The target is a four helix bundle protein from Sphingobacteriaceae.

Target sequence: MSRLKADENPIVLKTFSFAVNAAKYCQVLQKSKDFPLANQLFKSSTSIGANVREAQNAESKADFIHKFKIAIKEVDETEYWLALCKELHNHSELPALNEQLIEIQKIINKIISTSKKA

Starting nanobody, numbered sequentially along the chain: QVQLVESGGGSVQAGGSLRLSCAASGSTSSIVIAGWFRQAPGKEREGVAALMTEVLLAYYANSVKGRFTVSLDNAKNTVYLQMNSLKPEDTALYYCAADSDLTHWMLDVEQYSYWGQGTQVTVSA

The predicted pose of the binder on its target:
Amino acid sequence: MSRLKADENPIVLKTFSFAVNAAKYCQVLQKSKDFPLANQLFKSSTSIGANVREAQNAESKADFIHKFKIAIKEVDETEYWLALCKELHNHSELPALNEQLIEIQKIINKIISTSKKA
Amino acid sequence: QVQLVESGGGSVQAGGSLRLSCAASGSTSSIVIAGWFRQAPGKEREGVAALMTEVLLAYYANSVKGRFTVSLDNAKNTVYLQMNSLKPEDTALYYCAADSDLTHWMLDVEQYSYWGQGTQVTVSA
Repeated sequence: MSRLKADENPIVLKTFSFAVNAAKYCQVLQKSKDFPLANQLFKSSTSIGANVREAQNAESKADFIHKFKIAIKEVDETEYWLALCKELHNHSELPALNEQLIEIQKIINKIISTSKKA
Repeated sequence: QVQLVESGGGSVQAGGSLRLSCAASGSTSSIVIAGWFRQAPGKEREGVAALMTEVLLAYYANSVKGRFTVSLDNAKNTVYLQMNSLKPEDTALYYCAADSDLTHWMLDVEQYSYWGQGTQVTVSA
């Protein structure tokens, strides 16, 4: 996978970085034999950035907001899986992943709220 | 009120680069969206790029994706348009625009209340 172009938006870069770090942590979960949680976390964490990237091709305000609304739902799901990871494994990678996710959440919520003003 | 002044226009050969600047003054802290528009002779003004200033999210018209980049220097209250790989069809009068609300689509002219005077960009074959 080639890296994102230098002219990508900060939210695009941050969500990709999170996806990479979450995917690496999923390998830790696999070594711990928690394949179901690894699969769920991988899907939700990488879907955040995928939807943010799709918003770059939006052709209307409604489509743009819709893609970010999907992304924020994936953020909420990922938060849930990381909370389970903390309760079941408490791996040392989790505080940094949570910090990244919180930053992404704040940015996406700001994008949505700014775009919905009348 | 907000005043916008563009600069950086000029003539360049196809394949060349230019960087446009848009200096904002006045009540600039309220601005949440900035945009670049262009108007070629005999054509309507069209959106080129936009930037949500608080989250630094840029959006581009398909005709310029990968070639143009918008950025913001908050300390200088200045928005930039870096134009690379310029083509003769990019020749136009380029305008900076801004607004304190995002009520329309980012590349729609109707979205913006404040406008600069324009700066000419000419790209020779």

All structures and outcomes here are predictions from a structural model, and none has been checked by experiment.

## Round 1: positions 58 and 106

Problem: Ala58Gln + Met106Val in the binder would impair recognition of the target. True?

Solution: True, predicted recognition is severely impaired. In the template, meaning the best design so far, the backbone of CDR2 Ala58 hydrogen-bonds to target Asn9, and CDR3 Met106 rests against target Phe64. The variant has no reliable pose, so neither mutation can be singled out. The starting design remains the template.

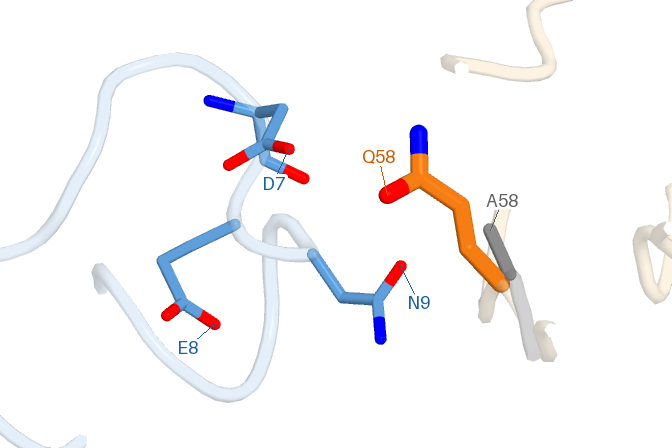
Ala58Gln overlaid on the template's pose near target Asp7, Glu8 and Asn9, with the old side chain gray, the new one orange and target residues blue. In every panel, a dashed line is a polar contact in that particular model; the discussion ignores those that don't recur across predictions.

## Round 2: positions 52 and 105

Problem: Is the Met52Phe + Trp105Pro variant worse at binding than the template?

Solution: Yes, it is predicted to be far worse and is dropped. Binder Met52 lies against target Phe64, Ile111 and Thr114, while binder Trp105 covers target Ala58 through Lys61 and Phe64. No dependable pose emerges, perhaps because proline removes that broad surface and constrains CDR3.

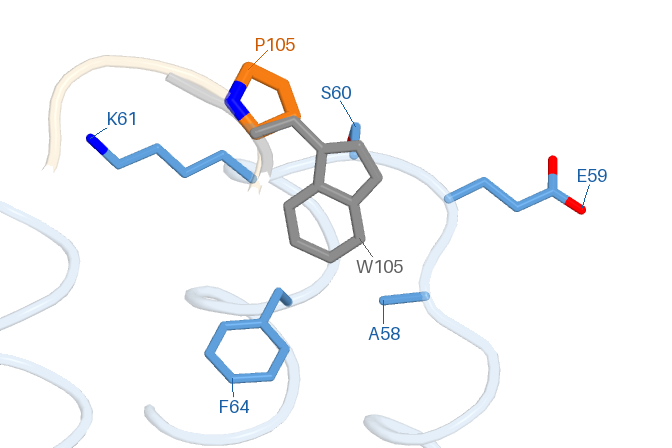
Trp105Pro overlaid on the template's pose, beside target Ala58 through Lys61 and Phe64.

## Round 3: positions 53 and 57

Problem: How would Thr53Val + Leu57Ser change the binder's engagement with the target?

Solution: It weakens predicted engagement, so the template stands. Binder Leu57 reaches a hydrophobic patch of target Phe64, Phe68 and Ile111; serine, probably too short, meets only target Asn9. Binder Tyr59 gains contact with target Phe64 but loses its hydrogen bond to the target's Ala58 backbone. Binder position 53 makes no consistent contact either way.

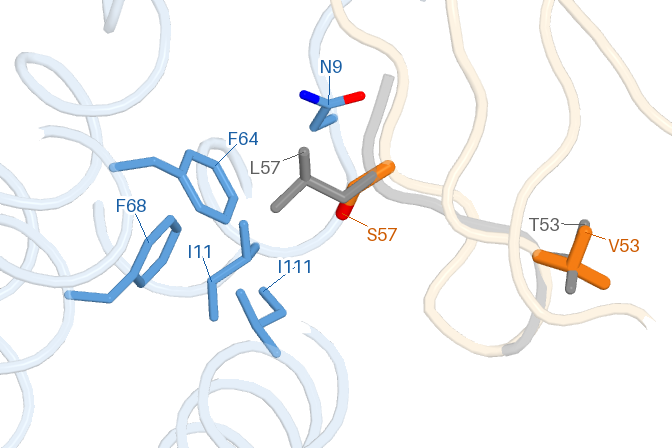
Leu57Ser + Thr53Val, with target Asn9, Phe64, Phe68 and Ile111.

## Round 4: positions 54 and 104

Problem: Is binding enhanced by Glu54Asp + His104Arg?

Solution: No, predicted binding is greatly diminished, and neither mutation is kept. Aspartate retains the salt bridge to target Lys110, and arginine, like histidine, only grazes target Lys61. Binder Leu102 loses target Ser115, and binder Trp105 loses target Glu59. These modest shifts do not readily explain so large a fall.

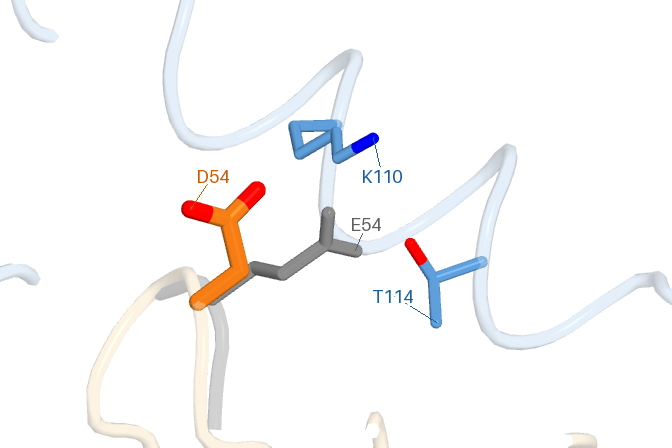
Glu54Asp, with target Lys110 and Thr114.

## Round 5: positions 58 and 105

Problem: With Ala58His + Trp105Ser, would the binder hold the target more firmly?

Solution: No, it is expected to hold far less firmly and is set aside. The variant cannot be placed with confidence. Serine probably cannot replace tryptophan's ring across target Ala58 through Lys61, though histidine might also disturb the backbone bond to target Asn9.

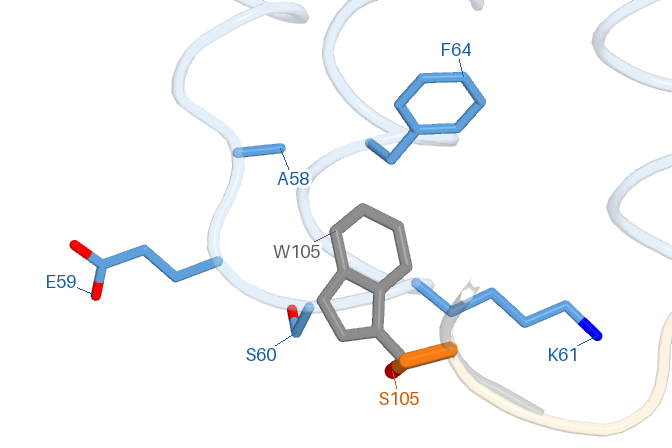
Trp105Ser overlaid on the template's pose, beside target Ala58 through Lys61 and Phe64.

## Round 6: positions 56 and 105

Problem: Leu56Tyr + Trp105His would impair recognition of the target. True?

Solution: True, modelled recognition falls sharply, and the template is unchanged. Binder Leu56 ordinarily touches target Pro10, but the variant gives no trustworthy pose to compare. Histidine is aromatic yet smaller and more polar than tryptophan, so a ring alone may be insufficient at binder position 105.

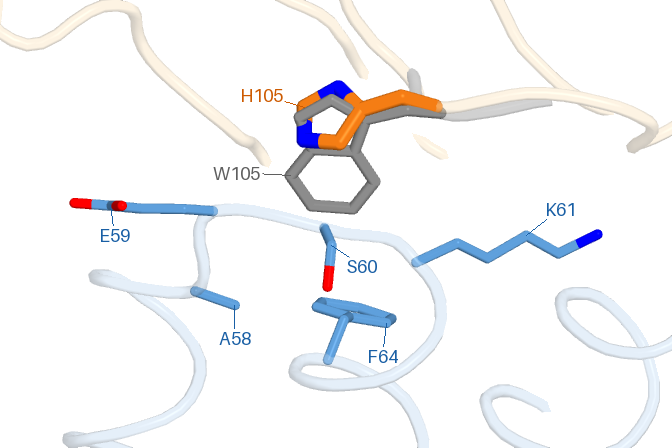
Trp105His overlaid on the template's pose, beside target Ala58 through Lys61 and Phe64.

## Round 7: positions 57 and 58

Problem: Is the Leu57Gln + Ala58Ser variant worse at binding than the template?

Solution: No, it is predicted to be roughly equivalent, and the template stays. Glutamine gives up target Phe68 and Ile111 but keeps Phe64, touches Asn9 and hydrogen-bonds to Gln56. Serine preserves the backbone bond to target Asn9 and adds further hydrogen bonding there. Elsewhere, binder Asp101 meets target Lys116 and binder Leu102 leans on target Lys61, while binder Lys65 loses its bond to target Asn57. Polar gains may offset the lost hydrophobic packing.

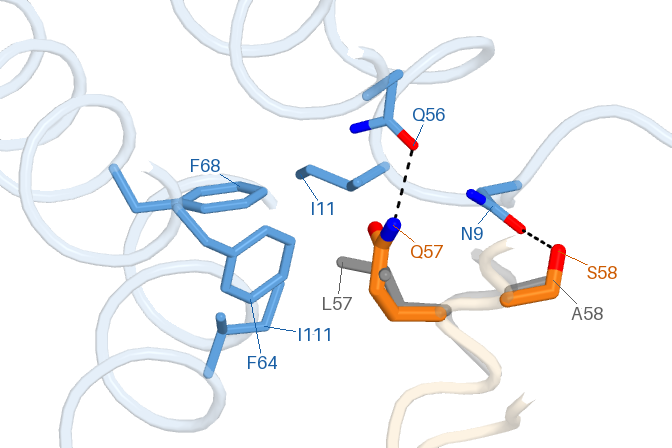
Leu57Gln + Ala58Ser, with target Asn9, Gln56, Phe64 and Phe68.

## Round 8: positions 58 and 105

Problem: How would Ala58Thr + Trp105Leu change engagement?

Solution: It greatly weakens computed engagement and is discarded. No convincing pose forms. Leucine is hydrophobic but lacks the wide, flat face that tryptophan lays over target Ala58 through Lys61, which suggests that shape matters here. The threonine may share the blame.

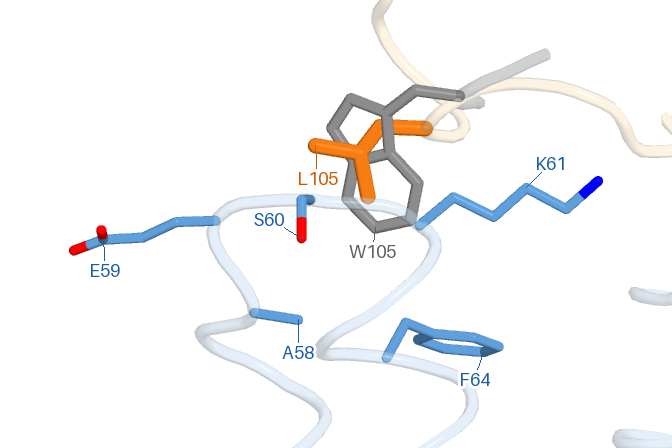
Trp105Leu, with target Ala58 through Lys61 and Phe64.

## Round 9: positions 34 and 102

Problem: Is binding enhanced by Ala34Val + Leu102Phe?

Solution: Yes, predicted binding is enhanced, and this variant becomes the template. Binder Leu102 sits against target Thr114 and Ser115; phenylalanine contacts target Lys61, Phe64 and Ser115, keeping the backbone hydrogen bond to Lys61. The larger ring plausibly spans this surface better. Binder position 34, in CDR1, has no stable target contact before or after, though it could help indirectly.

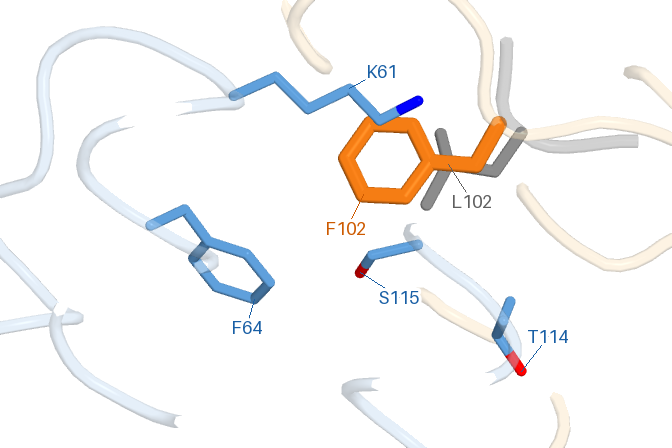
Leu102Phe, with target Lys61, Phe64, Thr114 and Ser115.

## Round 10: positions 52 and 54

Problem: With Met52Phe + Glu54Trp, would the binder hold on more firmly?

Solution: No, the modelled hold is much looser, and the pair is rejected. Phenylalanine keeps target Phe64 but loses Ile111 and Thr114, which flexible methionine reaches. Tryptophan still touches target Lys110 but has no charge to form the salt bridge. Either loss could matter, and new contacts from binder Asp101 to target Lys116 and binder Phe102 to target Ile65 do not compensate.

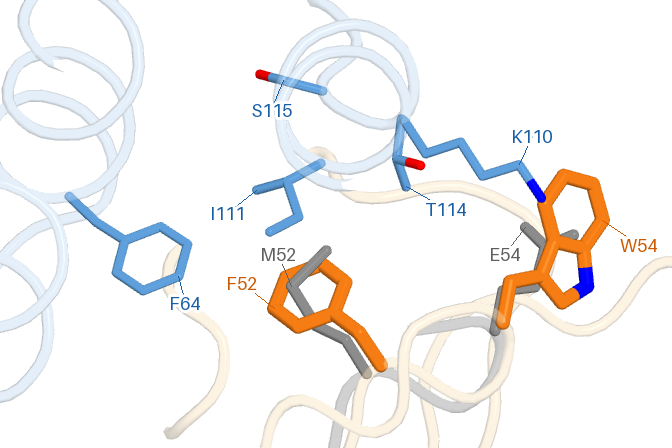
Met52Phe + Glu54Trp, with target Phe64, Lys110, Ile111 and Thr114.

## Round 11: positions 57 and 104

Problem: Leu57Phe + His104Gly would impair recognition of the target. True?

Solution: Not true; predicted recognition improves, and both mutations enter the template. Phenylalanine keeps target Phe64 and Phe68 and trades Ile111 for Asn9, Ile11 and Gln56, apparently filling this partly aromatic site more fully. Glycine, like histidine, hardly meets target Lys61, but its flexibility may help CDR3 settle. The gain comes despite binder Phe102 losing target Phe64 and binder Trp105 losing target Glu59.

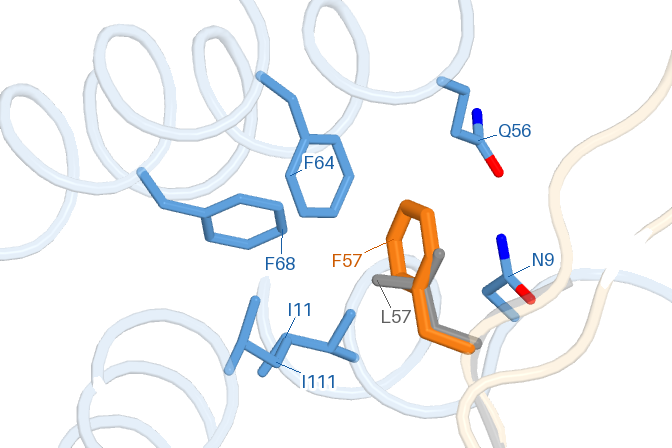
Leu57Phe, with target Asn9, Ile11, Gln56, Phe64 and Phe68.

## Round 12: positions 102 and 106

Problem: Is the Phe102Trp + Met106Phe variant worse at binding than the template?

Solution: No, it is predicted to be better and takes over as the template. Tryptophan retains the template's contacts with target Lys61, Thr114 and Ser115, adds Phe64 and Ile65, and forms a backbone-to-backbone hydrogen bond with Lys116. That target lysine also gains a salt bridge with binder Asp101 and contact with binder Thr103. Binder Phe106 meets target Phe64 as methionine does, while binder Met52 loses it. The bigger ring at 102 may seat CDR3 against the target's tail, although the mutations are not tested separately.

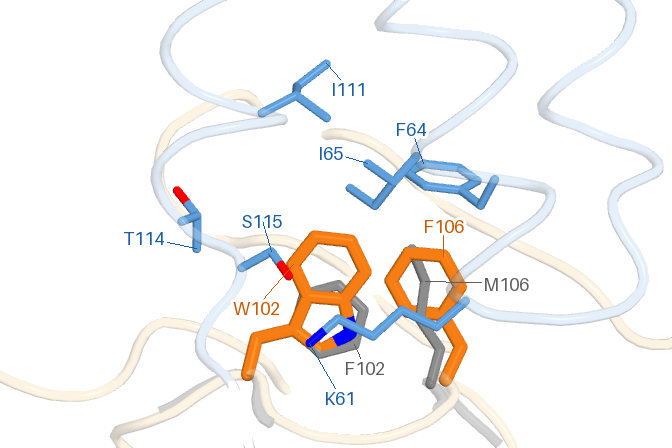
Phe102Trp + Met106Phe, with target Lys61, Phe64, Ile65, Thr114 and Ser115.

## Round 13: positions 56 and 57

Problem: How would Leu56Phe + Phe57Pro change engagement?

Solution: It sharply weakens predicted engagement, so the template stands. Binder position 56 touches target Pro10 with either side chain. Proline contacts only target Ile111, abandoning Asn9, Ile11, Gln56, Phe64 and Phe68. Vacating that site is the likelier cause.

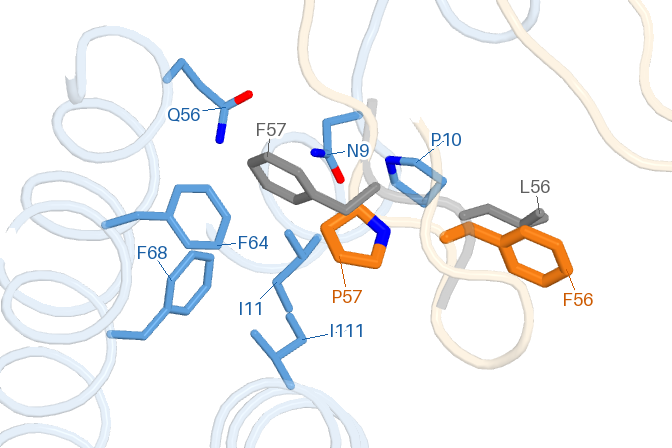
Phe57Pro + Leu56Phe, with target Pro10, Phe64, Phe68 and Ile111.

## Round 14: positions 54 and 103

Problem: Is binding enhanced by Glu54Pro + Thr103Gly?

Solution: No, computed binding is heavily diminished, and neither is retained. Proline touches target Lys110 without the salt bridge. Glycine keeps a backbone bond to target Lys61 but loses threonine's packing against target Lys116 through Ala118. Binder Asp101 and Trp102 also let go of target Lys116, so the damage probably involves both CDR2 and CDR3.

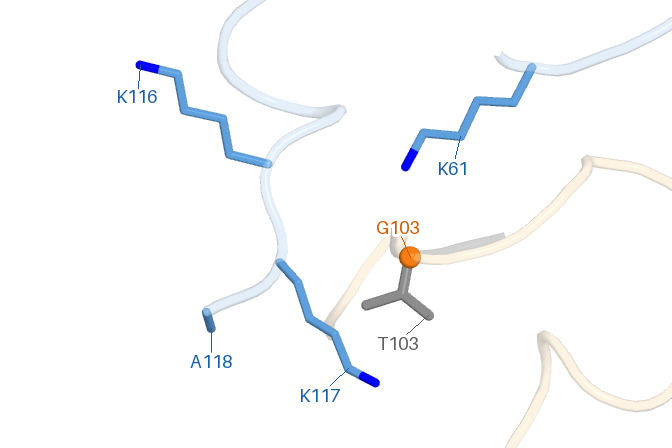
Thr103Gly, with target Lys61, Lys116, Lys117 and Ala118.

## Round 15: positions 52 and 57

Problem: Given Met52Phe + Phe57Tyr, would the binder grip the target more firmly?

Solution: No, less firmly according to the prediction, and the template remains. Phenylalanine at binder position 52 exchanges target Ile111 and Thr114 for Phe64. Tyrosine preserves most contacts at binder position 57 but loses target Gln56, hinting that its hydroxyl fits awkwardly.

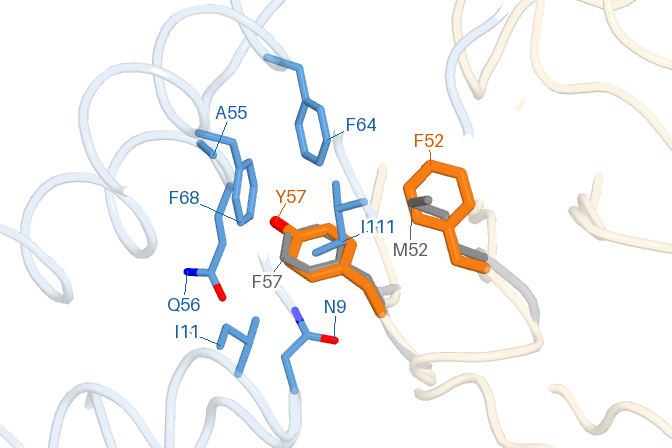
Phe57Tyr + Met52Phe, with target Gln56, Phe64, Phe68 and Ile111.

## Round 16: positions 57 and 104

Problem: Phe57Tyr + Gly104Lys would impair recognition of the target. True?

Solution: True, recognition is expected to suffer, and the pair is dropped. Tyrosine again loses target Gln56, while lysine only brushes target Lys61. Binder Val32, Tyr59 and Asp101 lose packing against target Thr114, Gln56 and Lys116, respectively, suggesting a small shift across the interface.

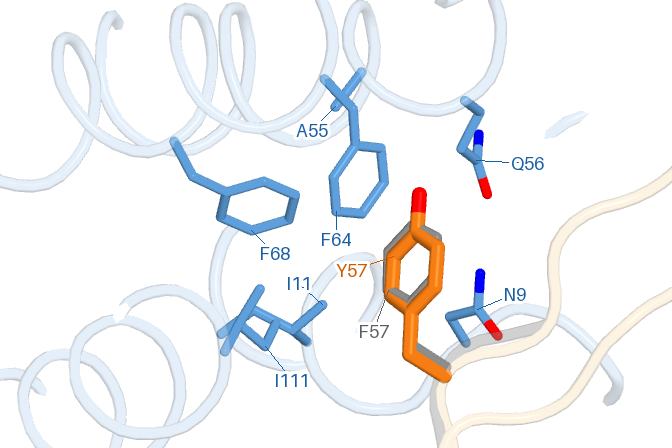
Phe57Tyr, with target Asn9, Ile11, Gln56, Phe64 and Phe68.

## Round 17: positions 57 and 104

Problem: Is the Phe57Ser + Gly104Arg variant worse at binding than the template?

Solution: Yes, predicted binding is far worse, and the template is kept. Serine merely skims target Asn9, Phe64 and Ile111, probably leaving the ring's space unfilled. Arginine scarcely reaches target Lys61, though repulsion between their positive charges could add to the cost.

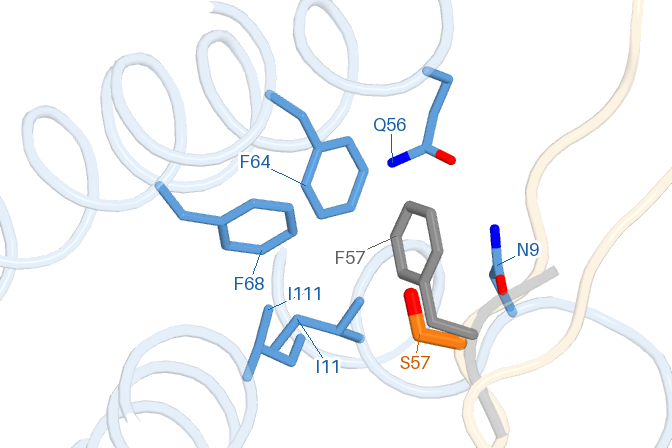
Phe57Ser, with target Asn9, Phe64, Phe68 and Ile111.

## Round 18: positions 32 and 102

Problem: How would Val32Thr + Trp102Gln change engagement?

Solution: It weakens modelled engagement severely and is not adopted. Threonine in CDR1 loses valine's contact with target Thr114. Glutamine keeps only the backbone bond to target Lys61, and binder Asp101 and Thr103 lose target Lys116. This fits the idea that tryptophan's bulk positions the surrounding loop.

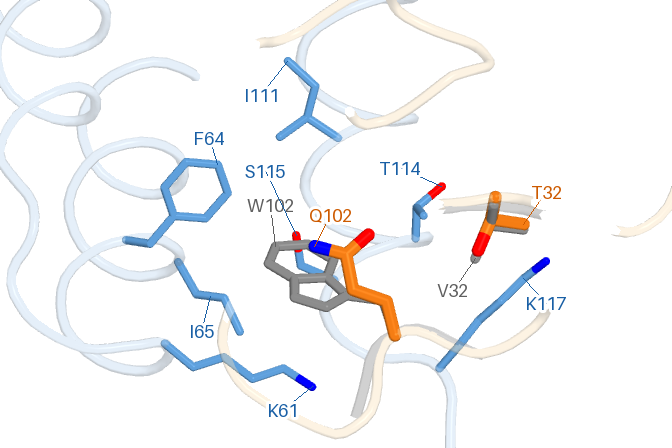
Trp102Gln + Val32Thr, with target Lys61, Phe64, Ile65, Thr114 and Ser115.

## The best design

The best design is the template from round 12, carrying Ala34Val + Leu57Phe + Leu102Trp + His104Gly + Met106Phe. It is predicted to bind far better than the start, with a confidently modelled interface.

Final sequence: QVQLVESGGGSVQAGGSLRLSCAASGSTSSIVIVGWFRQAPGKEREGVAALMTEVLFAYYANSVKGRFTVSLDNAKNTVYLQMNSLKPEDTALYYCAADSDWTGWFLDVEQYSYWGQGTQVTVSA

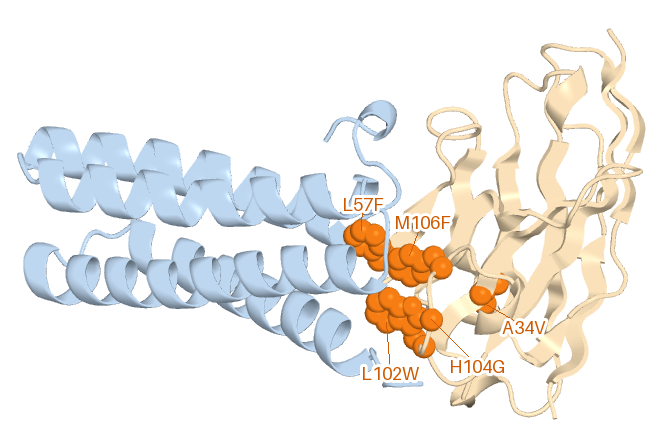
The final complex, with the target pale blue, the binder pale orange and side chains that differ from the start as orange spheres.

## What does this target want from a binder?

The predictions favor aromatic side chains around target Phe64. Binder position 57 does best with phenylalanine, which also reaches target Ile11, Gln56 and Phe68; glutamine, paired with Ala58Ser, only matches leucine. Binder position 102 favors tryptophan, bridging the target's Phe64 helix and its tail. Binder Trp105 covers target Ala58 through Lys61, with a hydrophobic residue beside it at 106.

Around this core, the favored binder keeps flexible Met52 against target Ile111 and Thr114, acidic Glu54 and Asp101 opposite target Lys110 and Lys116, and Thr103 along the target's tail.

The predictions argue against replacing binder Trp105, or placing serine, proline or tyrosine at 57, phenylalanine at 52, glutamine at 102, glycine at 103 or a positive charge at 104. Every variant replacing binder Glu54 also fares badly, even with the salt bridge intact. Because all mutations come in pairs, these preferences for single positions remain inferences.